User: What is the starting design, and how does it sit on its target?

Model: It is a helical minibinder of 94 residues against kanamycin nucleotidyltransferase from Bacillales. Every structure and outcome here is an in silico prediction, with nothing measured.

User: These are the sequences.

Target: MMGPGKVTREERIKIAYTIANQILEKYGSEVKAIGIYGSLARKADGPFSDIEMKCILNSLEDSYSYEWTAGDWKAEVNFDSEEDIVEEATTIEEDWPLTHGQFFTILPIYDPEEFFKELRQKARSVDHTIF

Starting binder: SLEFFKKMEKRFDKEMEKSKDYKEAYKFVMKFLKEFFKDLKNYKLYEKFAKAFRKSIEKDIDNYTNEELIRKIKRKFDNMLDYFYYLFVELLEQ

A model of the two together, with the target as the first chain:
């Protein structure tokens, strides 16, 4: 076993798929989409970068996150309803510079209806603050 | 180019391995924003990004350790880079 901080990009991706499979097993048909975002999605992750994931459920009253840790790695999954993530992507509030970019780089793991592609287009449609 | 953004992310990580000080991480991001938007000649967007970043860190500064703040600053930097990547790939190449 490699020492701490030696987790590779390939290993991070494998862990992300393992987590996605566990989510699909637990939530079944309620899962609309699962994706990776952040530095891993852009292949800019470093040796100790966290695995950042989004899980979109068909319905959910309140968004939440779960963290998984195991010695050498940490992952965080954000759970949102379809309606809430669409609202976030299409609402330009004062903090948009820190949040809006995420919708353009999501790497799908499970996305049979191409939801993240539609989400990206919706985020683009309200980006009238460019220049 | 996309390699420029990847280079900046690697430089951030390298500097944080050395200094391990959230104040240096903050300065790195602020300097990057100033230079990037100077090259784009768009100080109104600079002001929006700088203001949002500053306010977010001000909310966090008393609630998190130095190491946690470095990770949060890196995450916010990465989110801004996601937007800049979109700007250059999707909108300016039209």
């Amino acid at each position: 076993m490699m020492g701490p901080g030696k987790v590779t990009r390939e290993e991070r991706i494998k862990i992300a798929y393992t987590i996605a499979n566990q989510i699909l097993e637990k939530y079944g048909s309620e899962v609309k989409a699962i994706g990776i975002y952040g530095s891993l999605a852009r292949k800019a992750d470093g040796p100790f970068s966290d695995i950042e994931m989004k899980c979109i459920l068909n319905s959910l009253e309140d968004s939440y996150s779960y963290e998984w840790t195991a010695g050498d790695w940490k992952a965080e999954v954000n759970f949102d309803s379809e309606e809430d993530i669409v609202e976030e992507a299409t609402t330009i509030e004062e903090d948009w510079p820190l949040t809006h970019g995420q919708f353009f780089t999501i790497l799908p793991i499970y996305d049979p209806e191409e939801f993240f592609k539609e989400l990206r287009q919706k985020a683009r449609s309200v980006d009238h603050t460019i220049f | 180019s996309l390699e420029f953004f990847k280079k900046m992310e690697k430089r951030f990580d390298k500097e944080m391995e050395k200094s391990k000080d959230y104040k240096e991480a903050y300065k790195f991001v602020m300097k990057f924003l100033k230079e990037f938007f100077k090259d784009l000649k768009n100080y109104k967007l600079y002001e929006k990004f700088a203001k949002a970043f500053r306010k977010s860190i001000e909310k966090d500064i008393d609630n998190y350790t130095n190491e946690e703040l470095i990770r949060k600053i890196k995450r916010k930097f990465d989110n801004m880079l996601d937007y800049f990547y979109y700007l250059f790939v999707e909108l300016l190449e039209q």

Which parts meet?

Model: The binder's third helix lays Leu45, Phe49 and Ala52 on a hydrophobic patch formed by target Trp96, Pro97 and Leu98. Its fourth helix adds Met80, Tyr83 and Tyr86, extending the packing to target Phe104. Salt bridges surround this core: binder Glu9, Asp78 and Asp82 pair with target Arg42, binder Arg75 with target Glu52 and Glu76, and binder Glu90 with target Arg120 and Arg124. This design is the first parent sequence, and each mutant is compared with the current parent.

User: What happens with E9D, L87W, E90D and L92F?

Model: Predicted affinity falls. On the first helix, Asp9 still pairs with target Arg42, but the shortened Asp90 keeps only target Arg124, perhaps lacking the reach for both arginines. Neither new aromatic residue finds a steady contact.

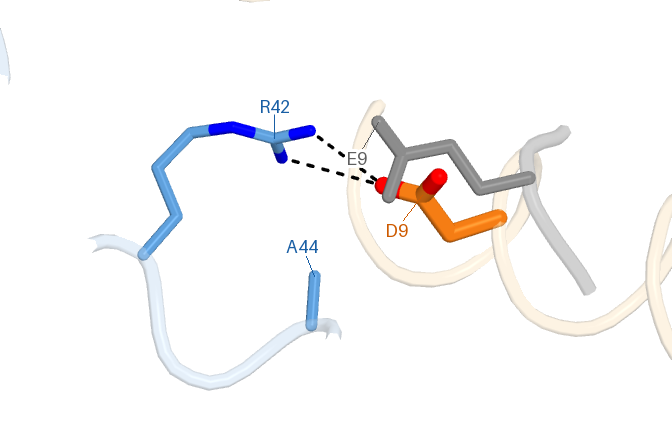
E9D beside target Arg42 and Ala44, with the old side chain gray, the new one orange and target residues blue. Only one of the repeated predictions is pictured each time, with dashes for its possible hydrogen bonds; a bond that most other predictions lack is treated as absent in the text.

User: And E9D with D78M and L91M?

Model: This mutant is predicted to be very damaging. Met78 trades a salt bridge to target Arg42 for packing on Gly38, while Met91 reaches target Phe131. The binder shifts, and its Leu45 and Phe49 leave target Trp96, which may outweigh the new contacts.

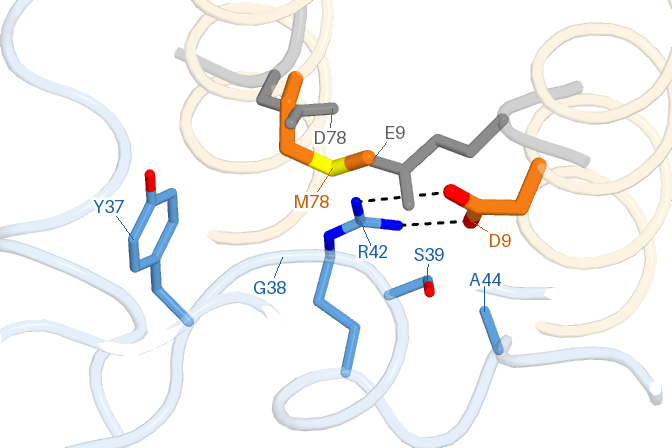
D78M and E9D near target Gly38, Ser39 and Arg42, with the old binder laid onto the new pose.

User: How about R75Y, D78E and L87R?

Model: Predicted affinity falls sharply. Tyr75 hydrogen-bonds to target Gln102 but cannot replace arginine's salt bridges, and Glu78 lies near the like-charged target Glu52. Although Arg87 pairs with target Asp127, the binder again moves and loses packing on target Trp96.

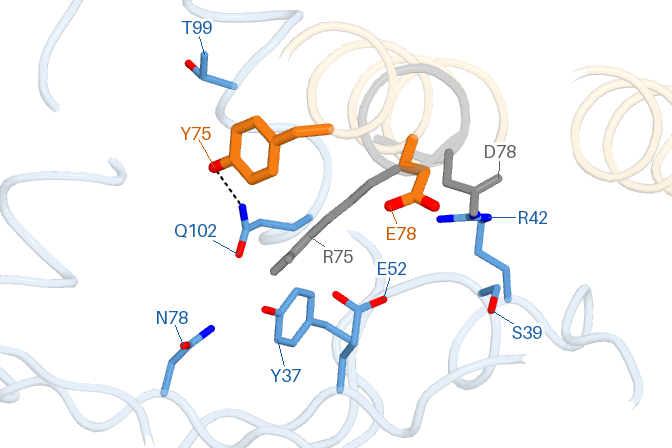
R75Y and D78E among target Arg42, Glu52, Thr99 and Gln102.

User: What do R75K, M80T and L87Y do?

Model: They are predicted to be damaging. Lys75 preserves both salt bridges, and Tyr87 has no steady partner. Thr80 exchanges methionine's packing on target Leu98 for a hydrogen bond to the target backbone, plausibly a poor trade on a hydrophobic surface.

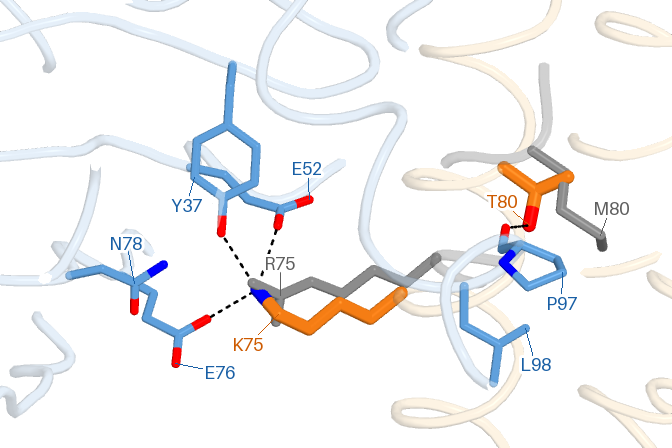
R75K and M80T with target Glu52, Glu76, Pro97 and Leu98.

User: What about F49I, D78S and D82E?

Model: A large fall in affinity is predicted. Ile49 holds target Pro97 but loses Trp96, which the broader phenylalanine ring reached. Ser78 gives up its salt bridge to target Arg42. Glu82 keeps its own, yet loses the hydrogen bond to target Thr105.

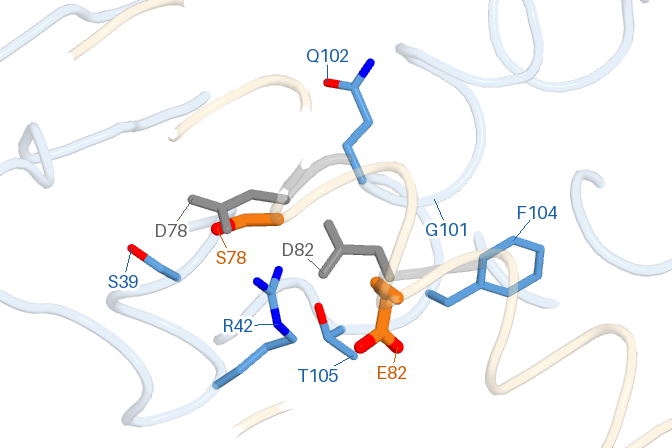
D82E and D78S near target Arg42, Gly101 and Thr105.

User: How does the mutant with Y64L, N79Q and L81A fare?

Model: It is predicted to be advantageous and becomes the parent sequence. Gln79 packs on target Leu98, where the shorter asparagine hydrogen-bonded to the backbone. Ala81 only grazes target Arg42, and Leu64 sits in a loop without steady target contact. Covering the leucine may help, but no edit is isolated.

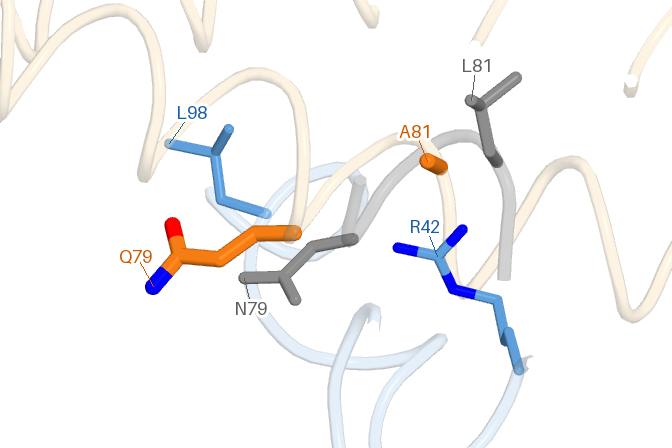
N79Q and L81A with target Leu98 and Arg42.

User: What comes of E3K, K76S and Y85D?

Model: Predicted affinity falls. Lys3 stays off the interface, and Asp85 packs on target Arg42 as tyrosine did, without forming a salt bridge. Ser76 largely gives up target Leu98, suggesting that the lysine's hydrocarbon stem provided useful cover.

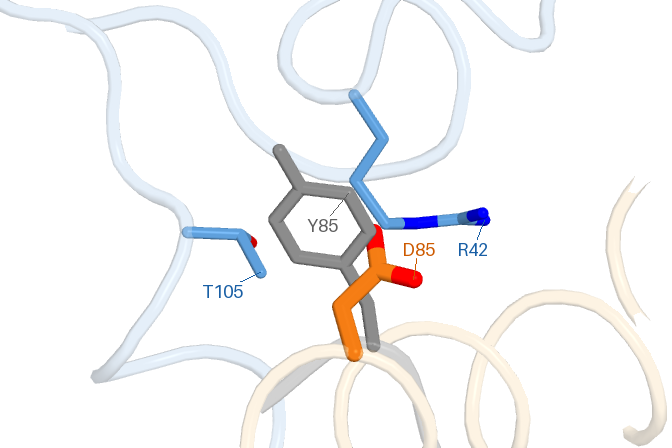
Y85D beside target Arg42 and Thr105.

User: And E17S, R71T, Y83N and E90D?

Model: These are predicted to be severely damaging. Asn83 hydrogen-bonds to the target backbone but no longer packs on target His100 as the ring did. Thr71 and Asp90 lose salt bridges to target Asp50 and Arg124, respectively, and Ser17 loses only glancing contacts. The cost may be shared.

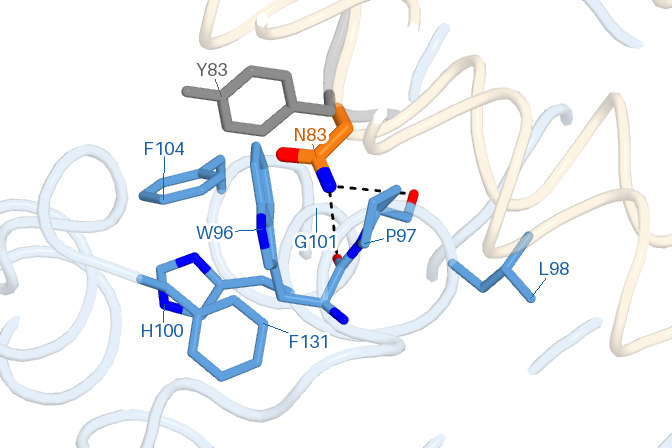
Y83N among target Trp96, Pro97, His100 and Gly101.

User: What is the result of K48P, R75K, K76V and D82N?

Model: They are predicted to be tolerated, with little change, and the parent sequence stays. Pro48 and Val76 maintain packing on target Trp96 and Leu98, though Lys75 loses its grip on target Glu52. Asn82 replaces the salt bridge to target Arg42 with a hydrogen bond, so a similarly sized neutral group seems able to serve.

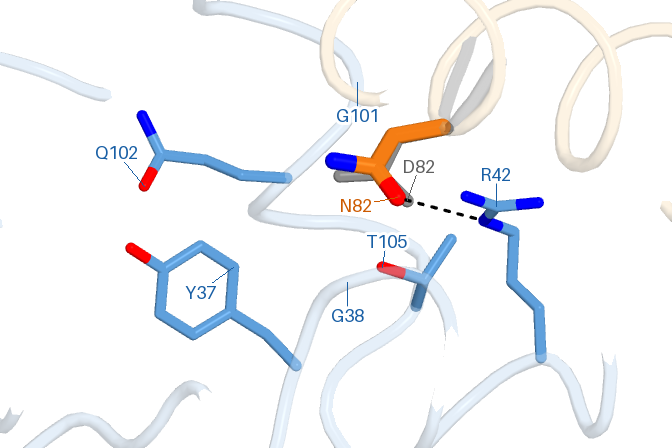
D82N with target Arg42, Gly101, Gln102 and Thr105.

User: What about D13N, D78Y, D82H and Y86F?

Model: Predicted affinity falls steeply. His82 loses the salt bridge to target Arg42, and Tyr78 only brushes that arginine. Phe86 still packs on target Phe104 but lacks the hydroxyl that bonded to Asp127. Asn13 loses little. Fewer polar links may explain the decline.

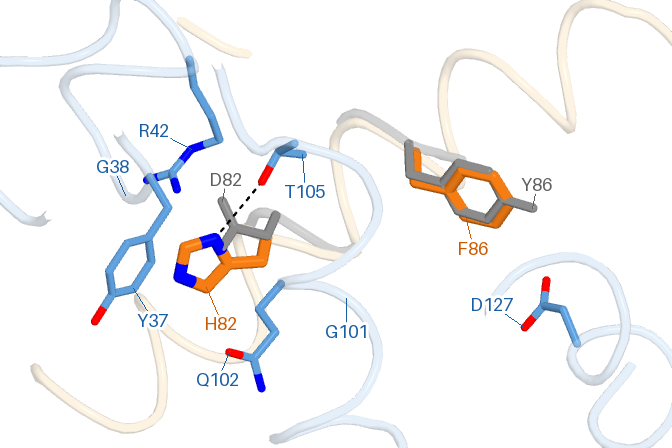
D82H and Y86F near target Arg42, Thr105 and Asp127.

User: How do F49M, M80I and D82Y turn out?

Model: The prediction is that they are highly damaging. Ile80 still covers target Leu98, but Met49 misses target Trp96, as isoleucine did. Bulky Tyr82 packs against target Arg42 and Thr105 without aspartate's salt bridge or hydrogen bond.

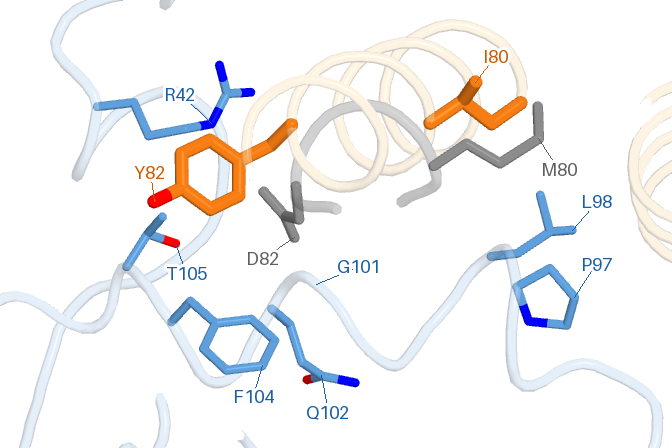
D82Y and M80I with target Arg42, Leu98, Phe104 and Thr105.

User: And E9V, L45Y, F49D and K51Y?

Model: Predicted affinity falls heavily, and the binder has no reliable placement, so new contacts cannot be read. The edits remove side chains that paired with target Arg42 and Glu94 and alter two that covered target Trp96. A charged Asp49 would probably suit that hydrophobic patch poorly.

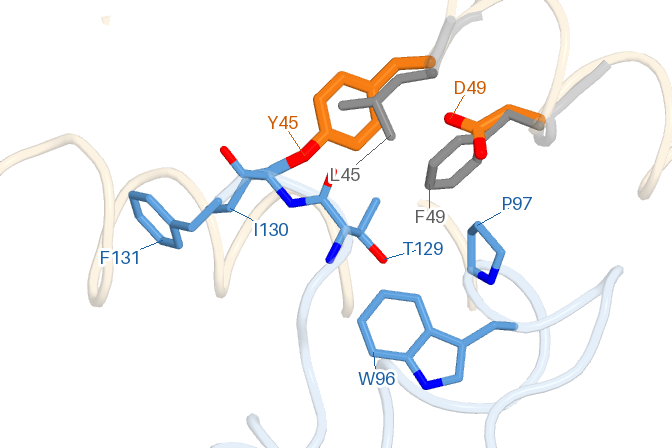
L45Y and F49D with target Trp96, Pro97 and Phe131.

User: What follows from R75S, K76Y and M80Q?

Model: This combination is predicted to be very damaging. Ser75 loses the salt bridge to target Glu52, while Tyr76 and Gln80 both still pack on target Leu98. Added polarity at binder position 80 may cost something, but the contacts do not fully explain so large a drop.

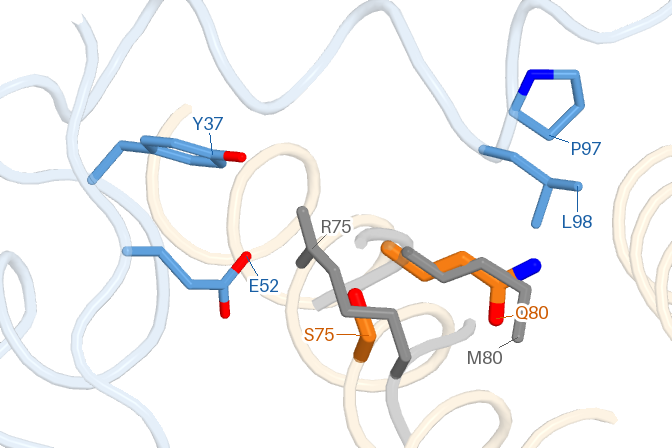
R75S and M80Q near target Glu52, Pro97 and Leu98.

User: What do A52I, R75K, Y85E and L91K do?

Model: Predicted affinity rises, and all four carry into the parent sequence. Ile52 extends alanine's packing on target Pro97 and Leu98 to Glu94 and Asp95. Lys75 pairs with target Glu52 and Glu76, Glu85 adds a salt bridge to target Arg42, and Lys91 packs on target Phe131. Fuller packing and complementary charge plausibly both contribute.

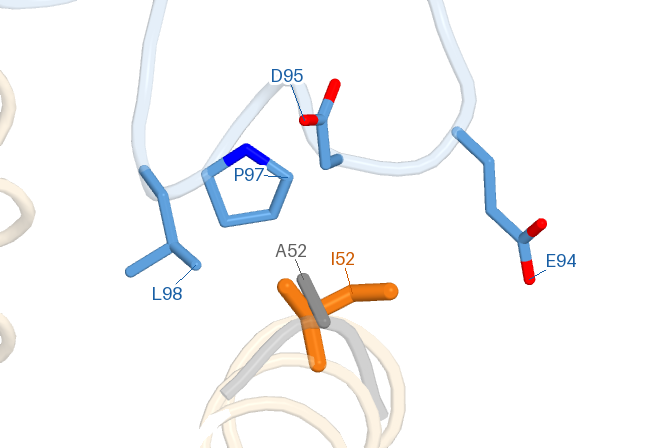
A52I against target Glu94, Asp95, Pro97 and Leu98.

User: How about K76E, A81V and Y86W?

Model: Affinity is predicted to fall. Glu76 and Val81 keep much the same contacts. Trp86 packs on target Phe104 and Arg124 but, like phenylalanine, forfeits the hydrogen bond to target Asp127. Binder Gln79 also leaves target Leu98, so either loss could matter.

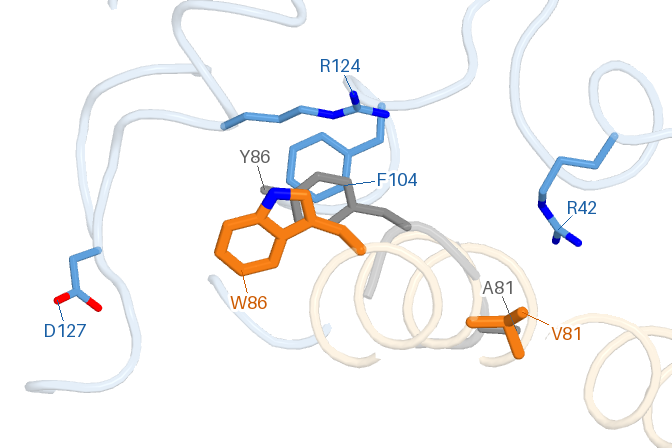
Y86W and A81V with target Arg42, Phe104, Arg124 and Asp127.

User: What happens with E9N, F49L, K75G and D82G?

Model: They are predicted to be strongly damaging. Asn9 and Gly82 give up salt bridges to target Arg42, Gly75 loses those to the target's glutamates, and Leu49 misses target Trp96. Two glycines may also destabilize the binder's fourth helix.

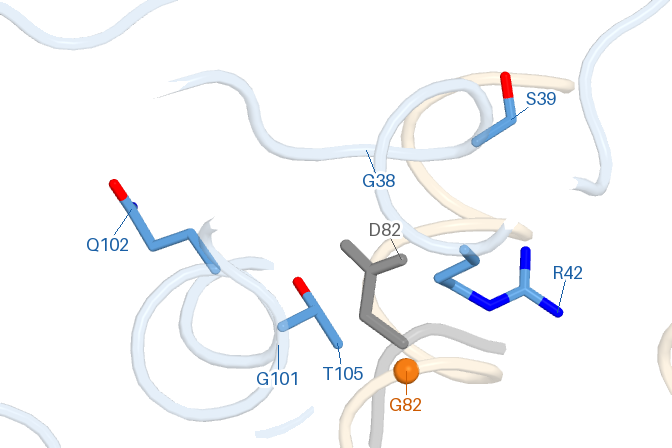
D82G near target Arg42, Gly101, Gln102 and Thr105.

User: And F5K, S56D, D82V and E90D?

Model: Predicted affinity falls a long way. Val82 cannot pair with target Arg42, and Asp90 loses both of its arginine partners. Lys5 brings positive charge near target Arg42, while Asp56 sets a carboxylate against hydrophobic target Leu98. The binder shifts, perhaps through these mismatches.

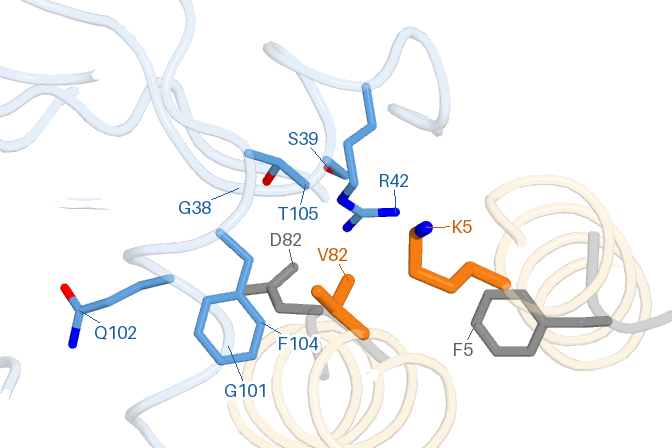
D82V and F5K with target Arg42, Gly101 and Phe104.

User: What about F49V, R71W, E85Y and L87Y?

Model: The mutant is predicted to be very damaging. Trp71 gains broad packing around target Pro4 and Phe48, which apparently cannot offset the losses: Val49 leaves target Trp96, Tyr85 drops the salt bridge to target Arg42, and Tyr87 leaves target Phe131.

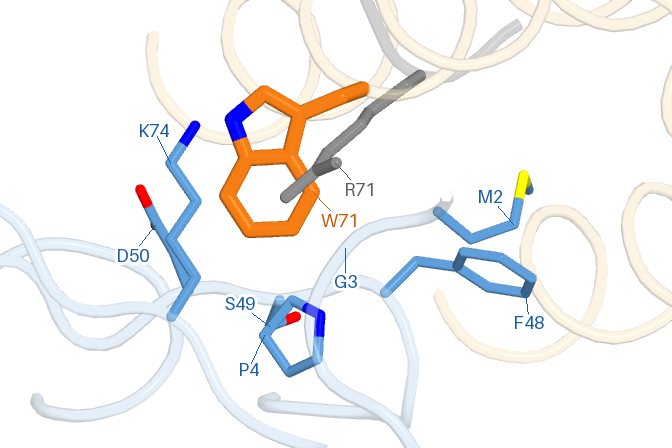
R71W among target Pro4, Phe48, Asp50 and Lys74.

User: Which design comes out best overall?

Model: The one carrying A52I, Y64L, R75K, N79Q, L81A, Y85E and L91K. Its predicted affinity exceeds the starting design's, and its interface is modelled with confidence.

Final binder: SLEFFKKMEKRFDKEMEKSKDYKEAYKFVMKFLKEFFKDLKNYKLYEKFAKIFRKSIEKDIDNLTNEELIRKIKKKFDQMADYFEYLFVEKLEQ

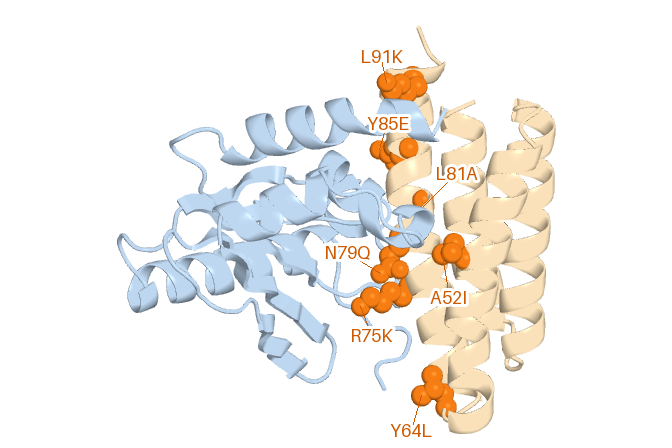
The whole final complex, with the target pale blue, the binder pale orange and side chains that differ from the start as orange spheres.

User: What does this target want from a binder?

Model: The predictions favor thorough coverage of target Trp96, Pro97 and Leu98, using binder Leu45, Phe49, Ile52, Gln79, Met80 and Tyr83. Phe49 stands out: every mutant replacing it fares much worse, and none of the aliphatic substitutes reaches target Trp96.

Around that core, they favor acidic Glu9, Asp82 and Glu85 facing target Arg42, and a long basic side chain at binder position 75 facing target Glu52 and Glu76. Binder Tyr86 offers both a ring for target Phe104 and a hydroxyl for Asp127, while Glu90 reaches target Arg120 and Arg124. Binder position 82 appears to need a compact polar group, with asparagine the only replacement seen in a tolerated mutant.

The predictions argue against shortening binder Glu90, making position 80 polar, or adding peripheral bulk at the expense of core packing. Because the edits always come in groups, each of these preferences remains an inference.